# Designing a nanobody against a putative bacterial transcriptional regulator

Target, a putative transcriptional regulator from bacteria: MSKLKPTNPDFLNGVPELLVLQLLARTPMHGYELVRSIARATDTQLEFGEGCIYPILHRLEREGLLAGETVQAGKRTRIVYRVTAAGLQRLAQSTSAWEAVVASVNRVLQGGGDADTAMA

Starting nanobody, numbered sequentially along the chain: QVQLQESGGGLVQAGDSLRLSCTTSGSTSSIRAVGWFRQAPGEEREFGASISRFGRTNYADSVKGRFTISRDNAKNTVYLQMNSLKAEDTAVYYCAAYVYREGDFFDLDQYWGQGTQVTVSS

Predicted starting complex, target first:
């Protein structure tokens, strides 16, 4: 059984933000639930700790892409985040950019270099 | 920790304006948001308005358009400007601060002031 380690943010730049926006667009949630939801949704192939996710949530909220509402959770008060209209626009743009990257990488992996010149 | 002191309450007539102040002290750099709540006699405490550290404001429908929340970071003070006051605005007004817990990224502690009375006569 392979042991998955916390993912290095440098080599996956932009991926944690995309996942944060997508999951919060489906369901508003607090930060602890979001960290666990990323791991669950990726079958533990991608795990990002609180120290990685908090700066992303902070930045996205500062930029107006997320809105946070305080809620009482037992003896704790937590922030439930939701995606704003501007955040949905960012998610759509980021999703399209990601799909273009995937298609480009797959073209190289599948030997698509010769096919590209035939299409010019 | 964080301490809050409300001021500016009093007795006014319907249609008047009043500005409440909430001055915070202590570990103020960790404040996520400050809000104003109110409690009329025999009722539960209800949300009025809030302002986040990023400047985003929220208002209850009952006060939207009449109340304005603002912040002066240099004075560690949050203001509630209440215009066009009505008798139903009579309540004890409380400020509350939501503060990030040290060593924790997502949990907040909630601190309350002692309240200031606002009475609006007809």
């Amino acid at each position: 059984m392979s042991k998955l380690k916390p993912t290095n943010p440098d080599f996956l730049n932009g991926v944690p933000e995309l996942l944060v926006l997508q999951l919060l667009a489906r369901t508003p949630m607090h930060g602890y639930e979001l960290v666990r939801s990323i791991a669950r949704a990726t079958d533990t192939q991608l795990e990002f700790g609180e120290g990685c996710i908090y700066p992303i949530l902070h930045r996205l909220e500062r930029e107006g892409l997320l809105a946070g509402e305080t809620v009482q959770a037992g003896k704790r008060t937590r922030i439930v985040y939701r995606v704003t209209a501007a955040g949905l626009q960012r998610l759509a743009q980021s999703t399209s950019a990601w799909e273009a990257v995937v298609a480009s990488v797959n073209r190289v992996l599948q030997g698509g270099g010769d096919a590209d010149t035939a299409m010019a | 920790q964080v301490q809050l002191q409300e001021s500016g309450g009093g007795l006014v007539q319907a249609g008047d304006s009043l500005r409440l102040s909430c001055t915070t002290s202590g570990s103020t750099s960790s404040i996520r948001a400050v809000g104003w709540f109110r409690q009329a006699p025999g009722e539960e405490r209800e949300f009025g308005a809030s302002i986040s550290r990023f400047g985003r404001t929220n208002y209850a429908d009952s006060v939207k358009g009449r109340f304005t929340i603002s912040r002066d970071n240099a004075k560690n003070t949050v203001y509630l400007q209440m215009n066009s006051l009505k008798a139903e605005d009579t309540a004890v007004y409380y400020c509350a601060a939501y503060v990030y817990r040290e060593g924790d990224f997502f949990d907040l502690d909630q601190y309350w002031g002692q309240g200031t009375q606002v009475t609006v006569s007809s």

All structures and binding effects described here were computed, and none was measured.

## CDR3 and the target surface around Thr77 and Tyr54

The first variant put proline in place of the nanobody's Leu108, which lay against target Thr77 and Ile79 and shared a backbone hydrogen bond with Thr77. It ranked far lower, with no reliable binding pose. Proline lacks an amide hydrogen and restricts the backbone, so it probably disrupted that pairing.

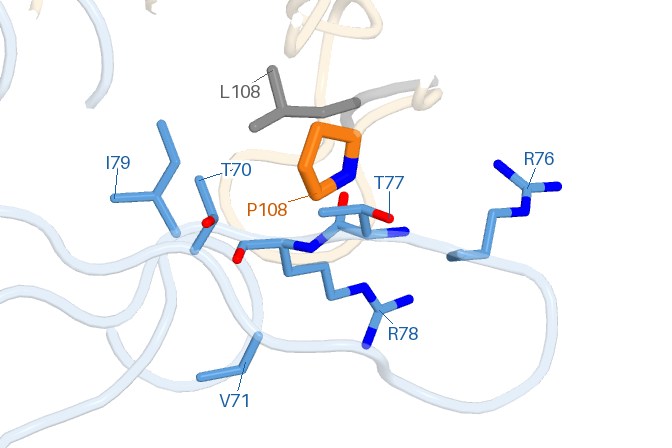
Proline in place of Leu108, overlaid on the parent's pose near target Thr77 and Ile79, with the old side chain gray, the new one orange and target residues blue. The close-ups each come from a single predicted structure, whose polar contacts are dashed; the text follows the consensus of the predictions, so the two can differ.

Next came tyrosine in place of Phe105, which touched target Glu50, Gly51 and Tyr54, and glutamate in place of Asp107, which formed salt bridges with target Arg76 and Arg78. This pair was predicted to be helpful and became the parent sequence. Tyr105 kept the same neighbors, while Glu107 bridged to Arg76 and reached target Tyr32. Extra reach may have helped, but neither mutation was tested alone.

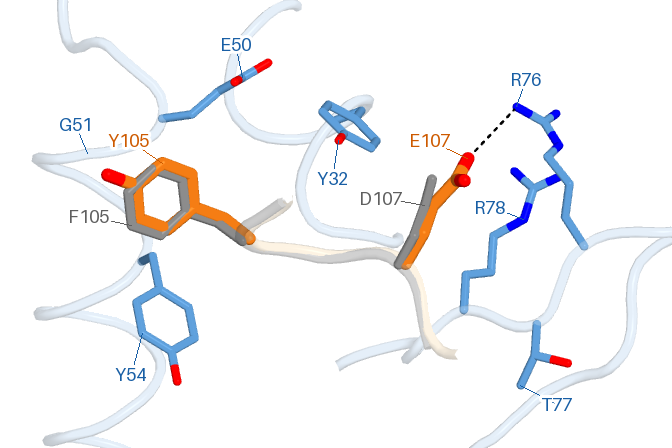
Tyrosine at 105 and glutamate at 107, with target Tyr32, Glu50, Tyr54, Arg76 and Arg78.

Methionine in place of Tyr98 and isoleucine in place of Leu108 changed two residues resting on target Thr77. The variant was a much poorer predicted binder and could not be placed confidently. Packing there may depend on shape as well as hydrophobicity, though either mutation could have been responsible.

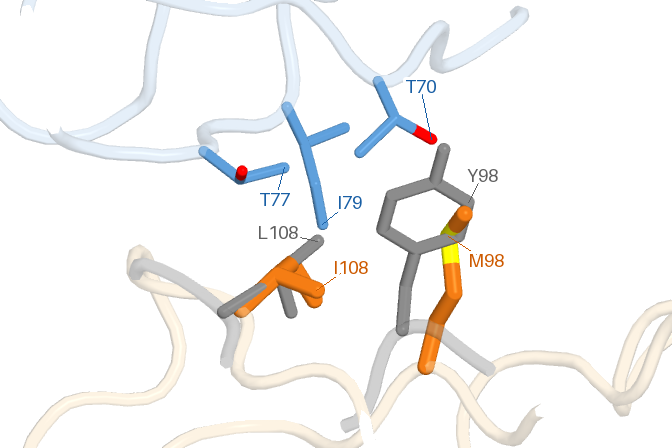
Methionine at 98 and isoleucine at 108, with target Thr70, Thr77 and Ile79.

## CDR2 and target His58

Glutamate was tried in place of Arg53, which only grazed target His58. The result was superior by the score and was carried forward. Glu53 hydrogen-bonded to His58, suggesting that a carboxylate suited this histidine better than a long, positive side chain.

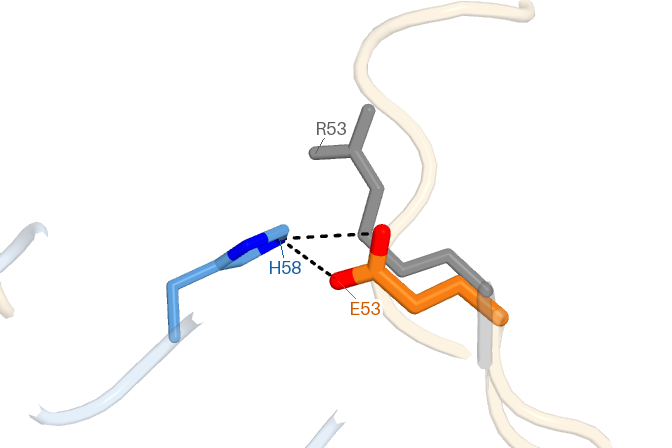
Glutamate in place of Arg53, with target His58.

## The helical face around target Tyr54

Leucine in place of Tyr100 and histidine in place of Tyr105 altered two neighbors of target Tyr54. The variant ranked lower. Both still touched Tyr54, and His105 hydrogen-bonded to target Glu50. Elsewhere, nanobody Arg32 traded a hydrogen bond with target Gly68 for one with Tyr54, and nanobody Gln110 bonded to target Gln72. These additions apparently did not make up for replacing the tyrosines.

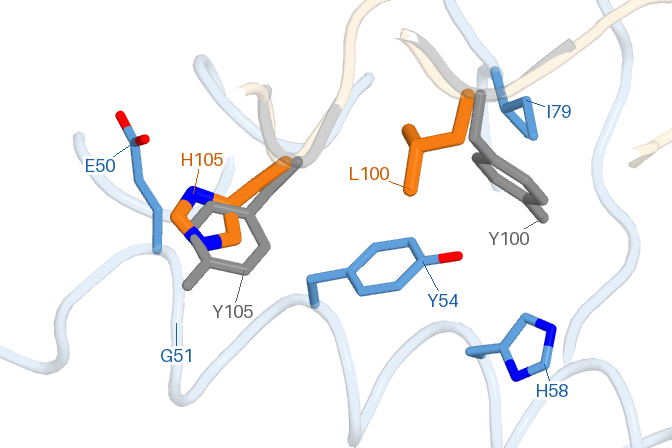
Leucine at 100 and histidine at 105, with target Glu50, Gly51 and Tyr54.

Proline in place of Tyr100, beside target Tyr54, was combined with isoleucine in place of Phe106, whose ring covered target Gly31, Tyr32, Val35, Glu50 and Tyr54. The combination was predicted to be very harmful, and no dependable pose emerged. A distorted loop, the loss of a broad ring, or both could explain this.

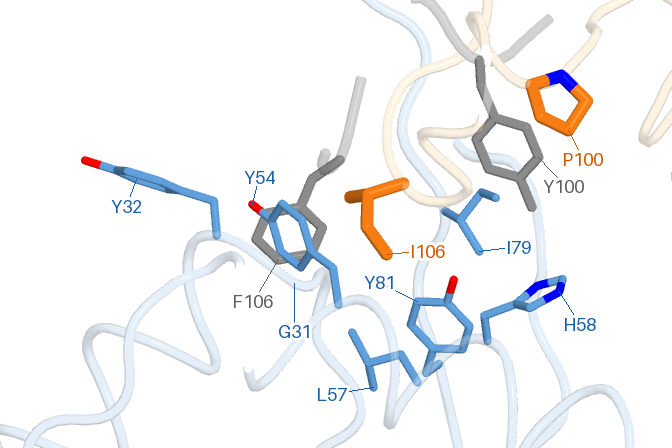
Proline at 100 and isoleucine at 106, with target Gly31, Tyr32 and Tyr54.

Phenylalanine in place of both Tyr100 and Tyr105 removed the hydroxyls from two rings beside target Tyr54. This proved inferior by the score. The packing persisted, and Phe100 also reached target Ile79, so the contacts did not explain the drop. At least one hydroxyl may have mattered.

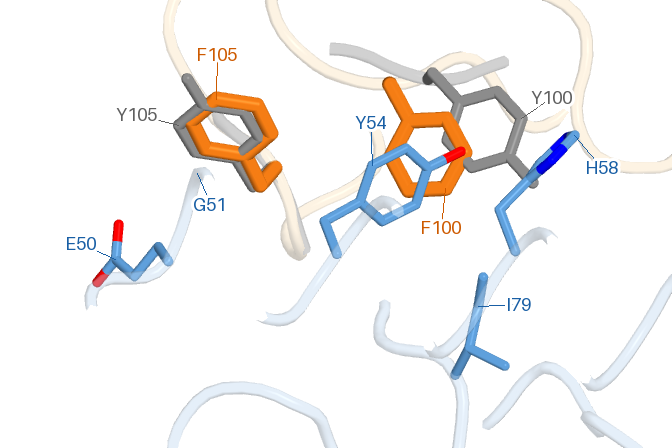
Phenylalanine at 100 and 105, with target Glu50, Gly51, Tyr54 and Ile79.

## Target His58, Glu61 and the neighboring strands

Another variant had valine in place of Glu53, the partner of target His58, and threonine in place of Leu108, on target Thr77 and Ile79. It was a poorer predicted binder. Val53 made no lasting contact, while Thr108 kept the backbone bond and added hydrogen bonding to Thr77 but lost leucine's packing. Nanobody Phe106 gained a backbone bond with Ile79, while Tyr100 and Tyr105 lost packing. The lost contacts probably outweighed the gains.

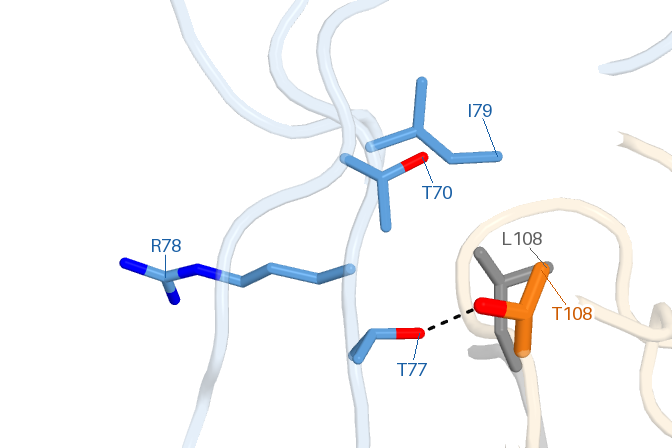
Threonine in place of Leu108, with target Thr70, Thr77, Arg78 and Ile79.

In CDR1, tyrosine was put in place of Arg32, which formed a salt bridge with target Glu61, bonded to the Gly68 backbone and touched Ile79. The variant ranked higher and became the parent sequence. The new tyrosine hydrogen-bonded to Glu61 and lay against Glu61, Thr70 and Ile79, while nanobody Phe106 gained contact with target Ile53. A ring offering both packing and a polar tip seemed to fit better than a charge.

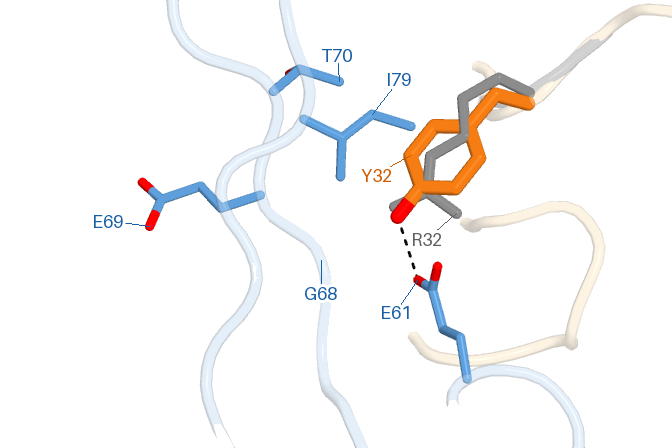
Tyrosine in place of Arg32, with target Glu61, Gly68, Thr70 and Ile79.

Aspartate in place of Glu107, which paired with target Arg76 and Arg78, came with phenylalanine in place of Leu108, on target Thr77 and Ile79. Much poorer predicted binding followed, without a trustworthy pose. Aspartate had been accommodated in the starting design, so the bulky ring at 108 was the likelier cause.

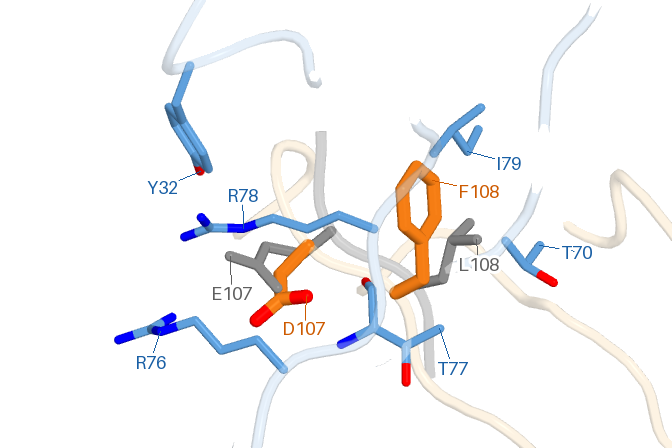
Aspartate at 107 and phenylalanine at 108, overlaid on the parent's pose near target Arg76, Thr77, Arg78 and Ile79.

## The rings and charges facing the target's helices

Histidine was tried in place of Phe106, which spanned target Gly31, Tyr32, Val35, Glu50, Ile53 and Tyr54. The mutation was predicted to be harmful. His106 hydrogen-bonded to Tyr54 but no longer touched Gly31, Val35 or Ile53, and nanobody Tyr100, Asp104 and Glu107 also lost contacts. The smaller, polar ring probably filled this largely hydrophobic patch less well.

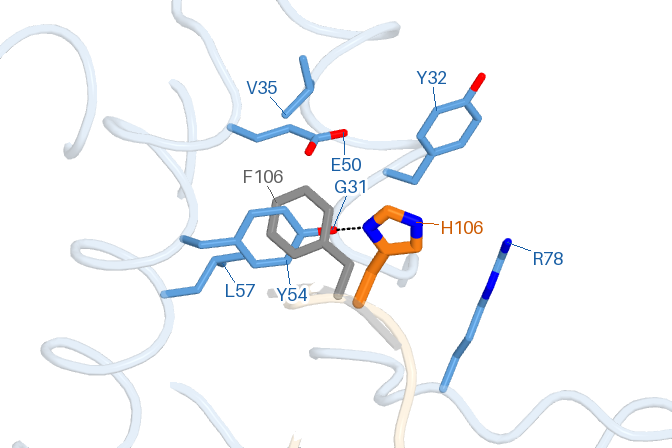
Histidine in place of Phe106, with target Gly31, Tyr32, Val35, Glu50 and Tyr54.

Leucine in place of Tyr100, against target Tyr54, was then tested alone. It ranked below the parent sequence. Leu100 still touched Tyr54, leaving no clear explanation in the contacts, but this mutation could account for the earlier decline when it accompanied His105.

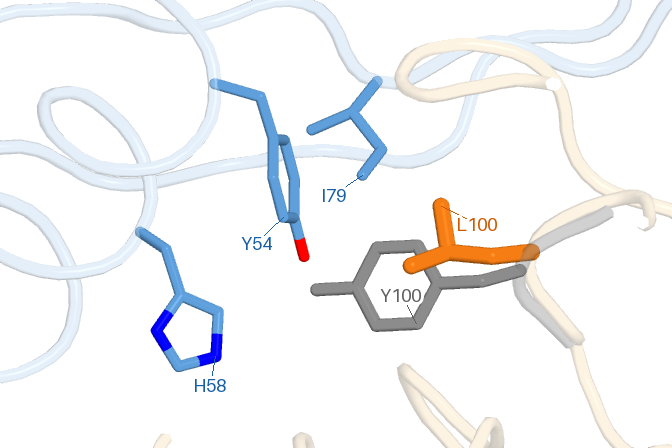
Leucine in place of Tyr100, with target Tyr54, His58 and Ile79.

Valine in place of Asp104 removed a carboxylate that hydrogen-bonded to target Tyr32 but sat near the similarly charged target Glu50. The change was predicted to be harmless, with no real gain, and was not kept. Val104 only brushed that tyrosine, while nanobody Phe106 reached target Leu57. Relief from repulsion may have offset the lost bond.

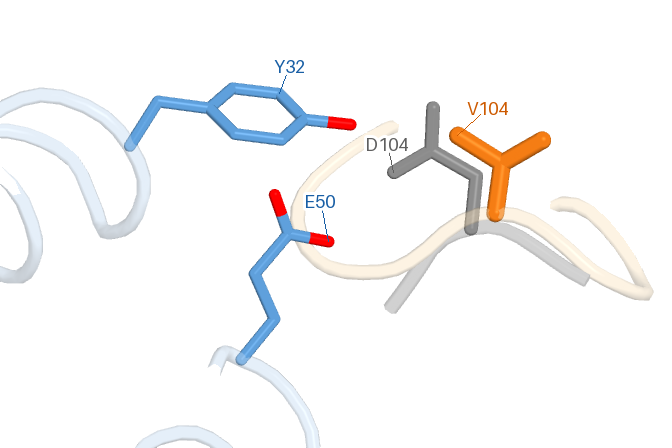
Valine in place of Asp104, with target Tyr32 and Glu50.

Histidine in place of the nanobody's Tyr32 changed the ring that met target Glu61, Thr70 and Ile79. The variant was inferior by the score. His32 touched only Ile79, probably being too short to reach Glu61.

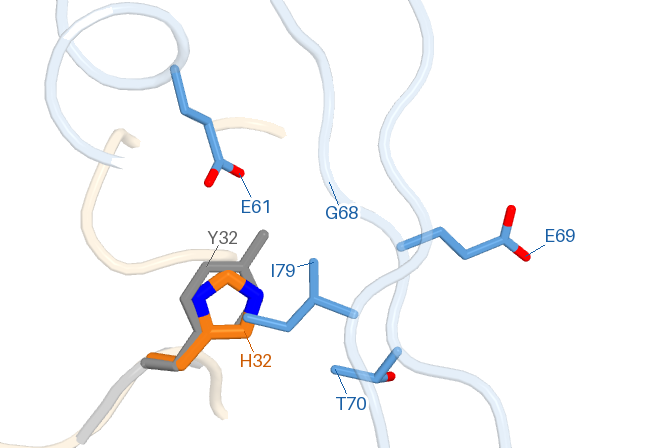
Histidine in place of nanobody Tyr32, with target Glu61, Thr70 and Ile79.

Histidine in place of Tyr105, on target Glu50, Gly51 and Tyr54, was paired with aspartate in place of Glu107, on target Tyr32, Arg76 and Arg78. The variant ranked about level, and the parent sequence was retained. His105 kept the Tyr54 contact and a hydrogen bond to Glu50 involving the backbone, while Asp107 kept the salt bridges. These may have sufficed despite reduced packing.

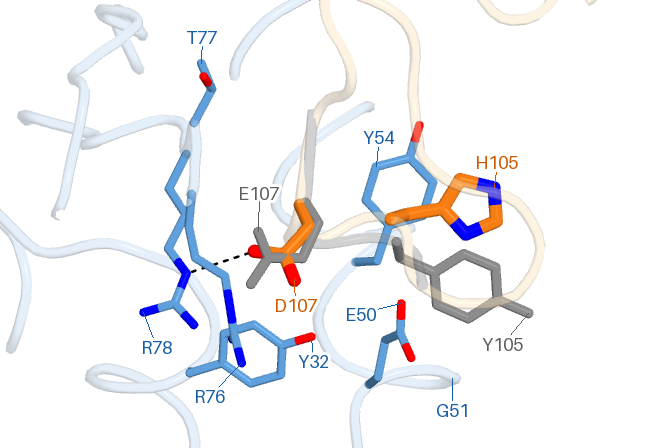
Histidine at 105 and aspartate at 107, with target Tyr32, Glu50, Tyr54, Arg76 and Arg78.

## What this target favors

The best design carried Tyr32, Glu53, Tyr105 and Glu107. It ranked far higher than the start and had a confidently predicted interface.

Final sequence: QVQLQESGGGLVQAGDSLRLSCTTSGSTSSIYAVGWFRQAPGEEREFGASISEFGRTNYADSVKGRFTISRDNAKNTVYLQMNSLKAEDTAVYYCAAYVYREGDYFELDQYWGQGTQVTVSS

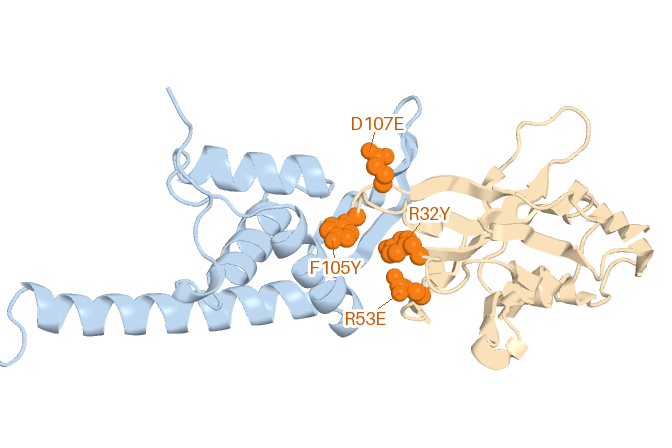
The final complex, with the target pale blue, the nanobody pale orange and the side chains that differ from the start as orange spheres.

The predictions favored a binder with phenylalanine at 106 for the hydrophobic patch around target Val35, tyrosine at 100 against target Tyr54, and tyrosine at 32 reaching target Glu61. They also favored carboxylates at 53, facing target His58, and at 107, facing target Arg76 and Arg78. Leucine at 108 supplied packing and backbone pairing with target Thr77, and every variant that replaced it ranked lower, though only proline was tested alone.

Binder positions 104 and 105 appeared more tolerant. Binder Phe54 and Arg56 also touched the target but were never varied, and Tyr98 was changed only in a pair. The predictions argued against proline at 108, leucine at 100 and histidine at 32 or 106, and more broadly against trading well-fitted packing for an extra hydrogen bond.